The target was a zinc-binding domain-containing protein from Spirochaetota.

Target sequence: MSFKKKNIHPILKHTPFLGSGRNKIIHSTENPCPEAYLVDVDDRWYIKSIPDGGYVRCPKCFPSKDR

Starting antibody Fv, numbered sequentially along each chain: VH: QVQLQESGPELVKPGASVKISCKASGYTFTDDYMSWVKQSNGKSLEWIGIIDPDVSDTNYNQKFKGKATLTVDQASSTAYMQLNSLTSEDSAVYYCVRLEIRNVAMDYWGQGTTLTVSS VL: DIVLTQSPSSIYASLGERVTLTCKASQDILKYLNWFQQKPGKSPKTLIYRASRLMDGVPSRFSGGGSGQDYSLTISSLEFEDIGIYYCLQNYLEPITFGGGTRLEIK

Predicted structure:
Amino acid sequence: MSFKKKNIHPILKHTPFLGSGRNKIIHSTENPCPEAYLVDVDDRWYIKSIPDGGYVRCPKCFPSKDR
Amino acid sequence: QVQLQESGPELVKPGASVKISCKASGYTFTDDYMSWVKQSNGKSLEWIGIIDPDVSDTNYNQKFKGKATLTVDQASSTAYMQLNSLTSEDSAVYYCVRLEIRNVAMDYWGQGTTLTVSS
Amino acid sequence: DIVLTQSPSSIYASLGERVTLTCKASQDILKYLNWFQQKPGKSPKTLIYRASRLMDGVPSRFSGGGSGQDYSLTISSLEFEDIGIYYCLQNYLEPITFGGGTRLEIK
Repeated sequence: MSFKKKNIHPILKHTPFLGSGRNKIIHSTENPCPEAYLVDVDDRWYIKSIPDGGYVRCPKCFPSKDR
Repeated sequence: QVQLQESGPELVKPGASVKISCKASGYTFTDDYMSWVKQSNGKSLEWIGIIDPDVSDTNYNQKFKGKATLTVDQASSTAYMQLNSLTSEDSAVYYCVRLEIRNVAMDYWGQGTTLTVSS
Repeated sequence: DIVLTQSPSSIYASLGERVTLTCKASQDILKYLNWFQQKPGKSPKTLIYRASRLMDGVPSRFSGGGSGQDYSLTISSLEFEDIGIYYCLQNYLEPITFGGGTRLEIK
């Protein structure tokens, strides 16, 4: 199944992280995976750096190919 | 408290340039974007552009490319808008408006800077 | 560009009345809609962001709602201090655009 790639929010170009009110998974706004688009609009928040408190990068949005 | 304090009113001649300032306080200046808005003669408002103070990246309304230049000074927590080649059509009240990133909110407005361009 | 159409252009209402303003977008803006008030000679004051979320200090008689293309602002019981012009703005897509405003006056 192909997934249409859209900017998560086109005004927020230098805001690379998208969070949810429901979990501590951080998605990419710049390279969003399909699950990033499924974050309910009402739960979305945006931030320039990953906050303290156990937040982790979504492995699909942030593949570890240069370890 | 978040506050945006703009510079005072300007009376200028056609062809001149002006630089309007917007001093921010009550939050970390580089955490959020700053936008600028024109309101002429109490008519519809127009968005001019936006700047990310952290990296000085800008986007402009196409109507204002070449007319407006947005900059910041991080050390003084101040945003600037320069308007070039002024004409009477540039006479308006200009507002700075914060775009609070977390909630994508246009939440706090400056008090406005009145620009009058007259011969 | 996303066009925001506000209606009505003017409201004359009595103290205590329920007043509803509408803002229609030319496309889905995913609730990235803000409402602000401007009193004569004053700077704008944001009341609502994300379609329905009240700014701190805004009286609870104000509420916002809607989704997709259709949004509304309601004042449940009109007060004298609510006189002014109400605007919507969308900050989903550049350029950020504004509605034409709704003027609210007391009979």

All structures and binding outcomes here were computed predictions, not measurements.

## Mutant 1: light Ile96

With phenylalanine in place of light Ile96, the predicted grip on the target was far looser than that of the starting design, the first template. Ile96, in CDR-L3, had rested against target Ile11. The mutant could not be placed reliably on the target, so its contacts are unknown, but a rigid ring may have been too bulky here.

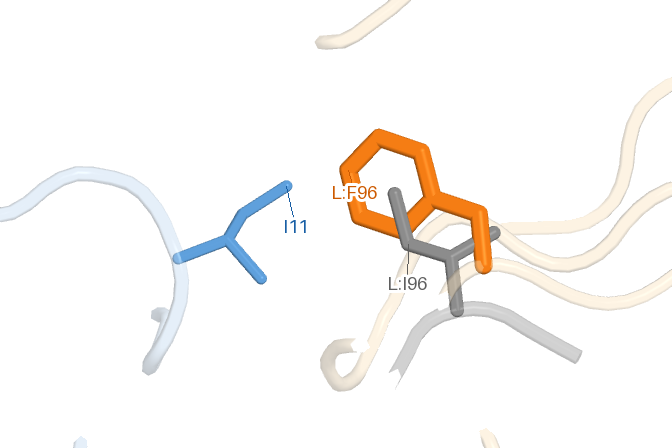
Phenylalanine in place of light Ile96 beside target Ile11, with the old side chain gray, the new one orange and the target blue. Each close-up shows one of several predicted models, with close polar atoms joined by dashes; some don't hold up in repeat predictions, and the text doesn't count them.

## Mutant 2: light Leu30

Isoleucine in place of light Leu30 left predicted binding about the same. This CDR-L1 leucine had only grazed target Val41, and isoleucine grazed Val41 and Arg44. So slight a contact apparently accepted either hydrophobic shape. The template was unchanged.

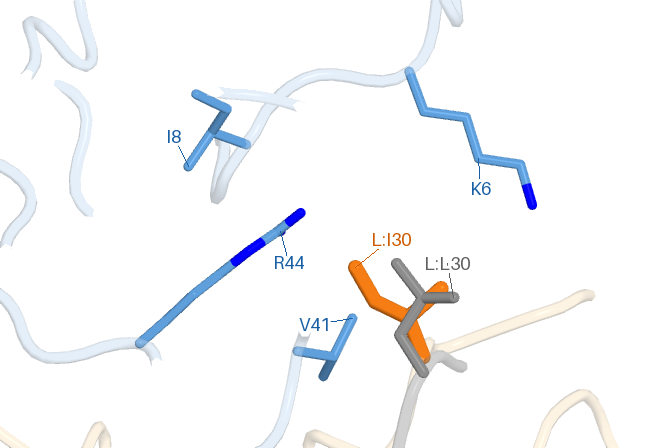
Isoleucine in place of light Leu30, with target Ile8, Val41 and Arg44.

## Mutant 3: heavy Ile101

Leucine in place of heavy Ile101 gave a modelled interface much poorer than the template's. From CDR-H3, Ile101 had nestled against target Thr15, Tyr46 and Lys48, whereas the mutant found no convincing binding position. Leucine is the same size but branches one carbon farther from the backbone, which suggests that shape mattered here.

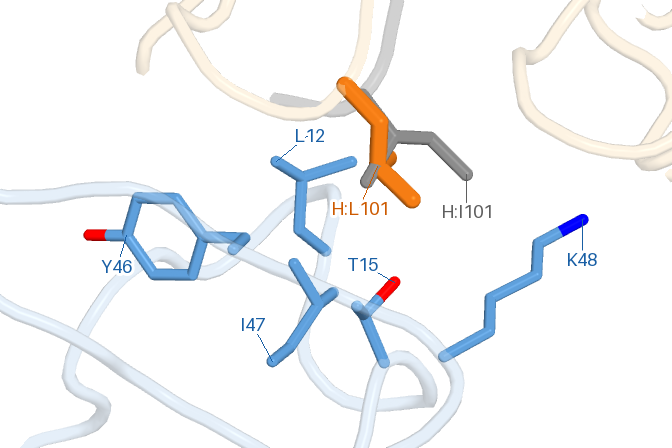
Leucine in place of heavy Ile101, with target Thr15, Tyr46 and Lys48.

## Mutant 4: heavy Thr30

The mutant with isoleucine in place of heavy Thr30 behaved in the model much like the template, which was retained. Both residues hydrogen-bonded to target Lys48 through their own backbone. That probably explains why this CDR-H1 position could lose its hydroxyl at little cost.

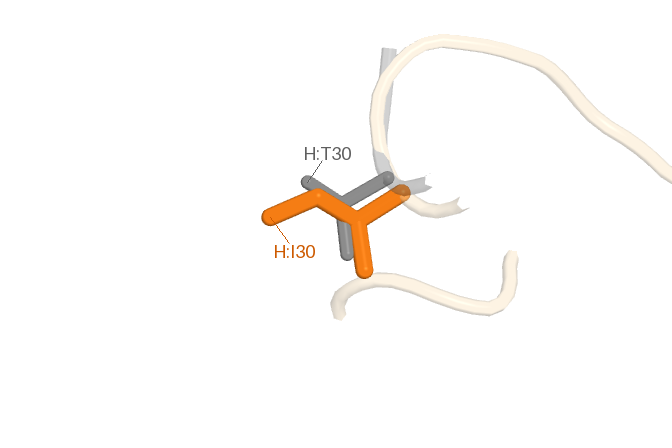
Isoleucine in place of heavy Thr30, with no target residue near enough to be drawn.

## Mutant 5: light Tyr32

Built with lysine in place of light Tyr32, this mutant was predicted to be much the weaker binder. The CDR-L1 tyrosine had leaned on target His9 and hydrogen-bonded to target Tyr46. No dependable arrangement emerged with lysine, whose positive charge may have been unwelcome near target Arg44.

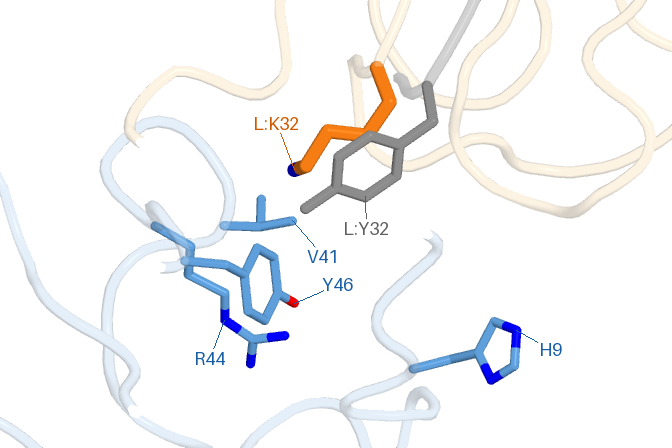
Lysine in place of light Tyr32, with target His9, Arg44 and Tyr46.

## Mutant 6: light Tyr32

Between the template and a mutant with serine in place of light Tyr32, the better predicted binder was the mutant. Serine gave up the bond to target Tyr46 and hydrogen-bonded to His9 instead. Elsewhere, heavy Tyr33 gained a bond to the backbone of target Lys13, heavy Leu99 met target Ile11, and light Tyr92 met target His9.

The ring was therefore dispensable, and a small polar residue may have let this target loop settle closer. The mutant became the template.

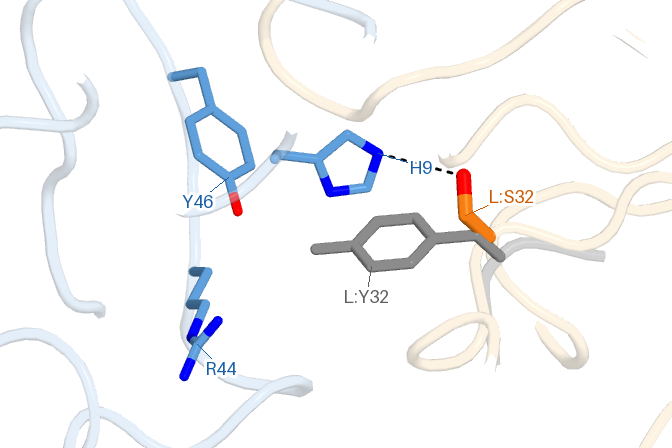
Serine in place of light Tyr32, with target His9, Arg44 and Tyr46.

## Mutant 7: heavy Ile101

With methionine in place of heavy Ile101, the computed grip was far looser. Methionine still touched target Thr15 and Lys48 but traded Tyr46 for Ile47. Heavy Tyr33 and Asn59 lost their hydrogen bonds to target Lys13, and heavy Val55 left target His14. As with leucine, hydrophobicity without isoleucine's compact branching seemed insufficient.

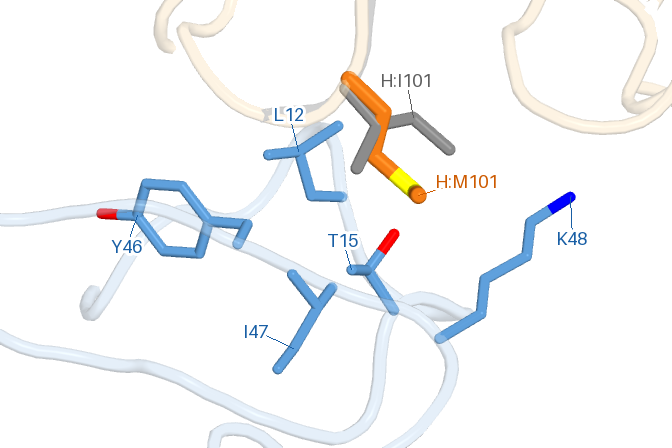
Methionine in place of heavy Ile101, with target Thr15, Tyr46, Ile47 and Lys48.

## Mutant 8: heavy Asp57 and light Asn91

Tryptophan in place of heavy Asp57, with aspartate in place of light Asn91, made a better predicted binder. In CDR-H2, Asp57 had touched and hydrogen-bonded to target His14, while tryptophan lay across both Lys13 and His14. In CDR-L3, Asn91 had only brushed target His9 and Ile11, while aspartate bonded to His9 through its backbone.

The broad ring may have offset the contacts lost by heavy Val55 (to His14) and heavy Asn59 (to Lys13), though neither substitution was tested alone. Both entered the template.

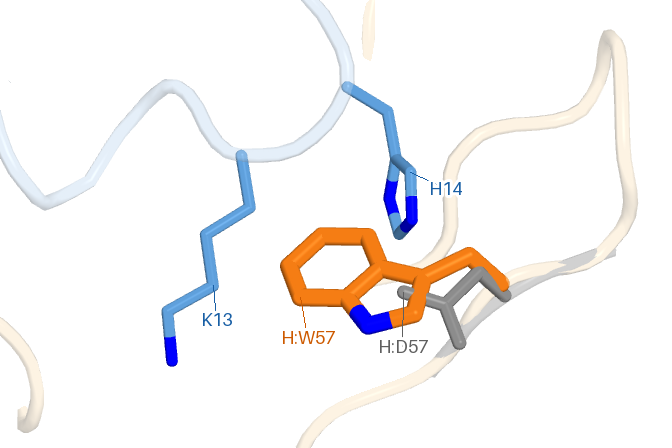
Tryptophan in place of heavy Asp57, with target Lys13 and His14.

## Mutant 9: light Tyr92 and Glu94

Leucine in place of light Tyr92, with lysine in place of light Glu94, gave a predicted interface far below the template's. Leucine preserved tyrosine's contacts with target His9 and Pro10 and its backbone bond to Ile11. Glu94 had sat against target Ile11 and formed a salt bridge with target Lys13, but lysine merely skimmed Ile11.

Heavy Trp47 gained contact with Ile11 without rescuing the mutant. The charge reversal was the likelier culprit, though it was not isolated.

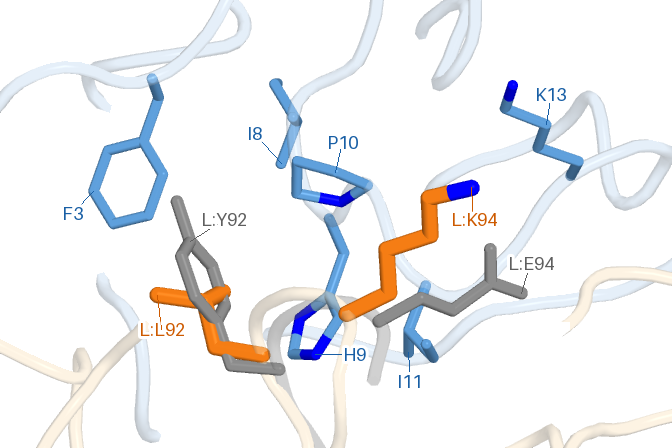
Leucine and lysine in place of light Tyr92 and Glu94, with target His9, Pro10, Ile11 and Lys13.

## Mutant 10: light Leu30

The mutant with lysine in place of light Leu30 behaved as a badly compromised binder in the model. In this template leucine rested against target Val41, which lysine scarcely reached. Heavy Asp54 also lost its salt bridge to target Lys48, and heavy Trp57 its contact with target Lys13. Since isoleucine had been tolerated, a positive charge near Val41 and Arg44 was a plausible cause.

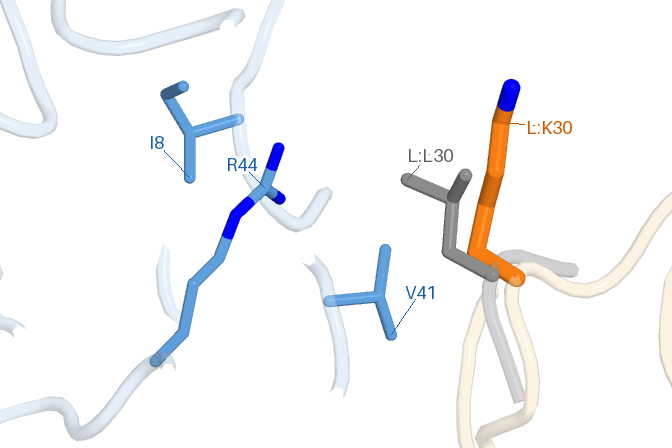
Lysine in place of light Leu30, with target Ile8, Val41 and Arg44.

## Mutant 11: heavy Tyr33 and Leu99

Built with leucine in place of heavy Tyr33 and valine in place of heavy Leu99, this mutant was predicted to bind far more weakly. Tyr33, in CDR-H1, had pressed against target Leu12 and hydrogen-bonded to Thr15 and the Lys13 backbone. Leucine, lacking a hydroxyl, only grazed Ile11 and Leu12.

In CDR-H3, valine lost Leu99's faint contact with those two residues, and heavy Trp57 slipped off target Lys13. Losing tyrosine probably mattered more, but the pair cannot establish that.

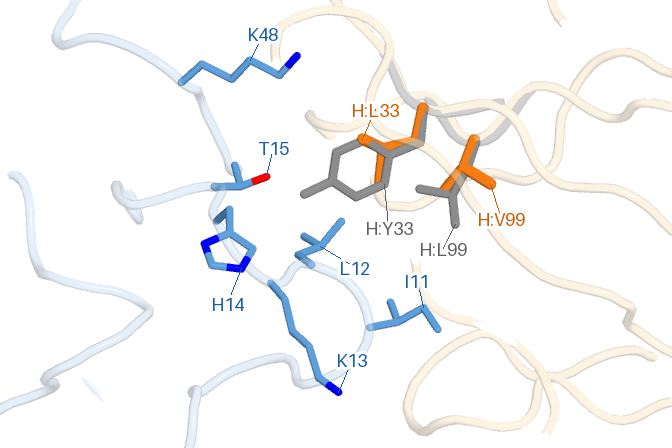
Leucine and valine in place of heavy Tyr33 and Leu99, with target Ile11, Leu12, Lys13 and Thr15.

## Mutant 12: heavy Asp54 and light Leu93

Between the template and a mutant with glutamate in place of both heavy Asp54 and light Leu93, the prediction favored the mutant. Position 54, in CDR-H2, kept its salt bridge with target Lys48, and position 93, in CDR-L3, stayed against target Pro10.

These unchanged contacts did not explain the gain. A longer reach toward Lys48, or added negative charge facing a lysine-rich target, may have helped. Both substitutions were carried into the template.

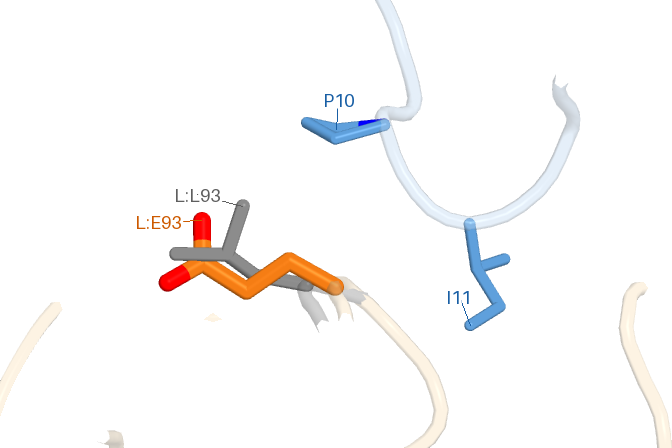
Glutamate in place of light Leu93, with target Pro10 and Ile11.

## Mutant 13: heavy Trp57 and Leu99

With valine in place of heavy Trp57 and threonine in place of heavy Leu99, the expected grip was far looser. Trp57 had covered target Lys13 and His14 and hydrogen-bonded to His14, while Leu99 lightly touched Ile11 and Leu12. No trustworthy complex emerged. Valine offers neither a broad face nor a hydrogen-bonding side chain, but the smaller, polar threonine could also have been responsible.

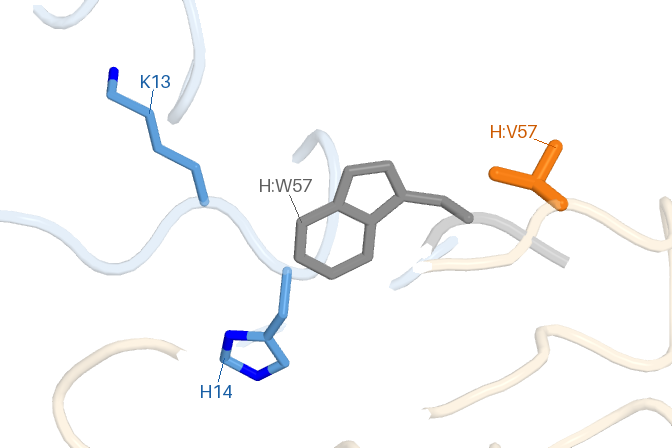
Valine in place of heavy Trp57, with target Lys13 and His14.

## Mutant 14: heavy Leu99 and Ile101

Phenylalanine in place of heavy Leu99, with tyrosine in place of heavy Ile101, made a much worse predicted binder. Leu99 had skimmed target Ile11 and Leu12, and Ile101 had fitted against Thr15, Tyr46 and Lys48. The mutant's placement was too uncertain to assign contacts. Two rings may have crowded CDR-H3, although position 101 had already proved sensitive to subtler changes.

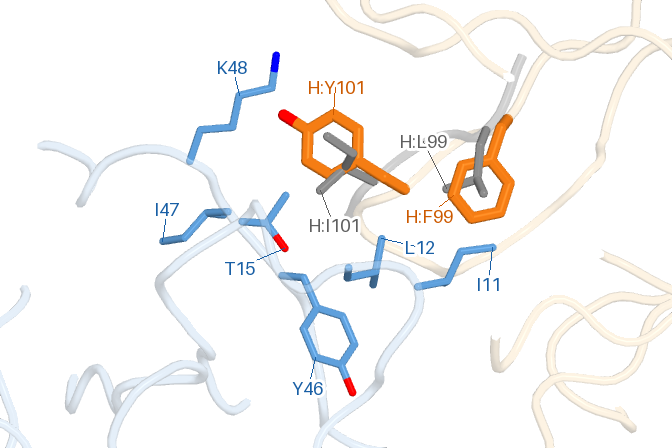
Phenylalanine and tyrosine in place of heavy Leu99 and Ile101, with target Ile11, Leu12, Thr15, Tyr46 and Lys48.

## Mutant 15: light Glu94

Proline in place of light Glu94 gave a computed interface far poorer than the template's. Proline stayed against target Ile11 but could not form the salt bridge to Lys13, and heavy Tyr33 lost its bond to the Lys13 backbone. This supported a role for the acid, although proline may also have constrained CDR-L3.

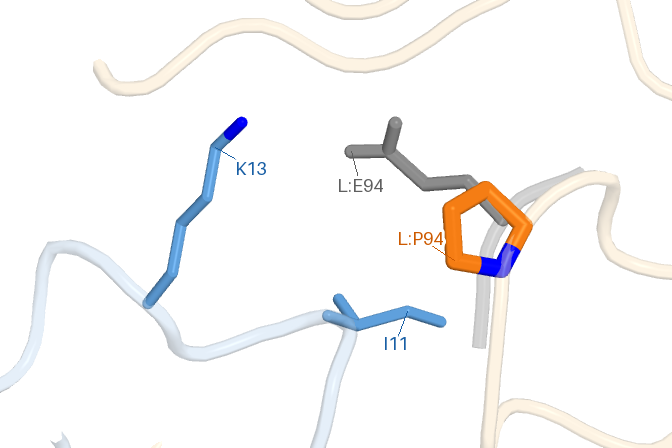
Proline in place of light Glu94, with target Ile11 and Lys13.

## Mutant 16: light Leu30

The mutant with lysine in place of light Leu30, now on the updated template, behaved as a severely impaired binder in the model. Leucine had brushed target Ile8, Val41 and Arg44, whereas lysine brushed only Val41. Heavy Tyr33 lost its bond to the target Lys13 backbone. Such faint local contacts hardly accounted for the drop, again suggesting unfavorable charge.

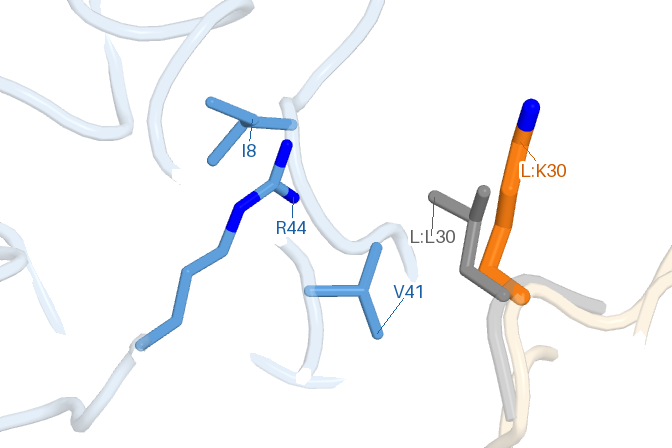
Lysine in place of light Leu30, with target Ile8, Val41 and Arg44.

## Mutant 17: heavy Trp57 and light Glu94

Built with aspartate in place of heavy Trp57 and tyrosine in place of light Glu94, this mutant was the weaker predicted binder. Aspartate kept the contact and hydrogen bond with target His14 and replaced tryptophan's packing against Lys13 with a salt bridge. Tyrosine lost Glu94's bridge to Lys13 but stayed against target Ile11 and bonded to its backbone.

Lys13 thus still had an acidic partner, perhaps explaining why the loss was milder than in the other position 94 mutants.

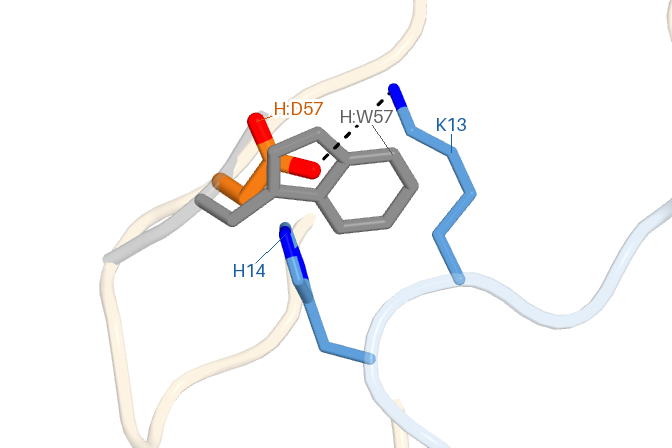
Aspartate in place of heavy Trp57, with target Lys13 and His14.

## Mutant 18: heavy Asp52 and Glu54

Between the template and a mutant with tyrosine in place of heavy Asp52 and glutamine in place of heavy Glu54, the prediction favored the template by a wide margin. Both CDR-H2 acids had formed salt bridges with target Lys48, and the mutant had no well-defined binding position. Removing both charges was a likely cause, though tyrosine's bulk may have contributed.

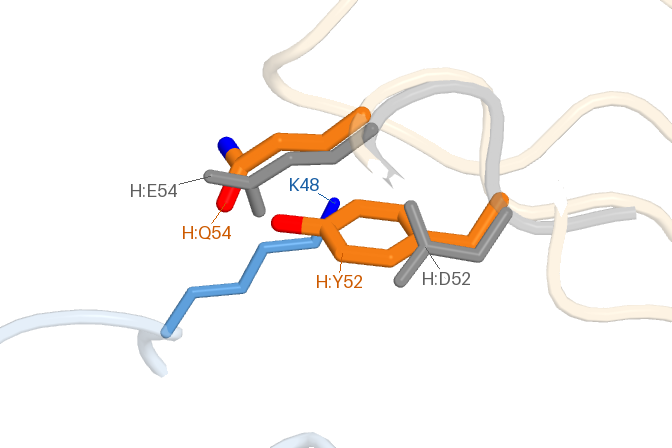
Tyrosine and glutamine in place of heavy Asp52 and Glu54 beside target Lys48, with the mutant laid onto the template's pose.

## The resulting design

The best design was mutant 12, carrying heavy Glu54 and Trp57 and light Ser32, Asp91 and Glu93. It was predicted to bind far better than the starting antibody, with moderate confidence in its interface.

Final sequence: VH: QVQLQESGPELVKPGASVKISCKASGYTFTDDYMSWVKQSNGKSLEWIGIIDPEVSWTNYNQKFKGKATLTVDQASSTAYMQLNSLTSEDSAVYYCVRLEIRNVAMDYWGQGTTLTVSS VL: DIVLTQSPSSIYASLGERVTLTCKASQDILKSLNWFQQKPGKSPKTLIYRASRLMDGVPSRFSGGGSGQDYSLTISSLEFEDIGIYYCLQDYEEPITFGGGTRLEIK

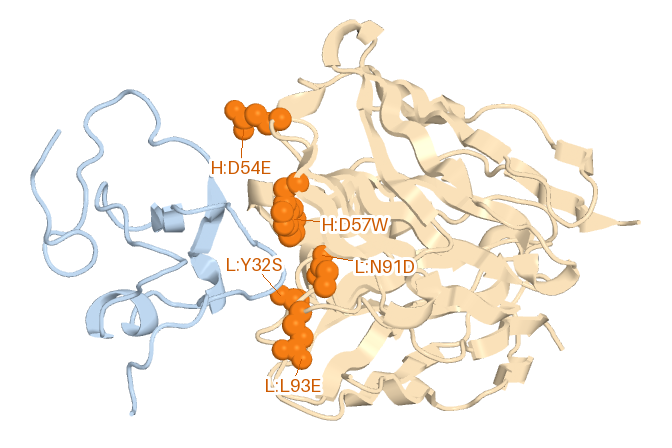
The whole final complex, with the target pale blue, the binder pale orange and side chains that differ from the start as orange spheres.

## What the predictions favored

Along the target's His9 to Thr15 loop, the predictions favored a small hydrogen-bonding serine at light 32 for His9, isoleucine rather than a ring at light 96 for Ile11, and tyrosine at heavy 33 for Leu12, Lys13 and Thr15. Tryptophan at heavy 57 appeared to suit Lys13 and His14, though it was only assessed in double mutants.

The target's lysines were best met with acids: light Glu94 for Lys13, and heavy Asp52 and Glu54 for Lys48. Against target Thr15, Tyr46 and Lys48, isoleucine at heavy 101 outperformed every replacement tried. Heavy Arg102 and Val104 also contacted target Tyr46, while light Lys31, Arg50 and Arg53 engaged target Val41, Asp42 and Arg44, but none of these was varied.

Isoleucine was tolerated at position 30 of either chain. The predictions argued against lysine at light 30 or 32, against reshaping heavy Ile101, and against leaving target Lys13 or Lys48 without an acidic partner.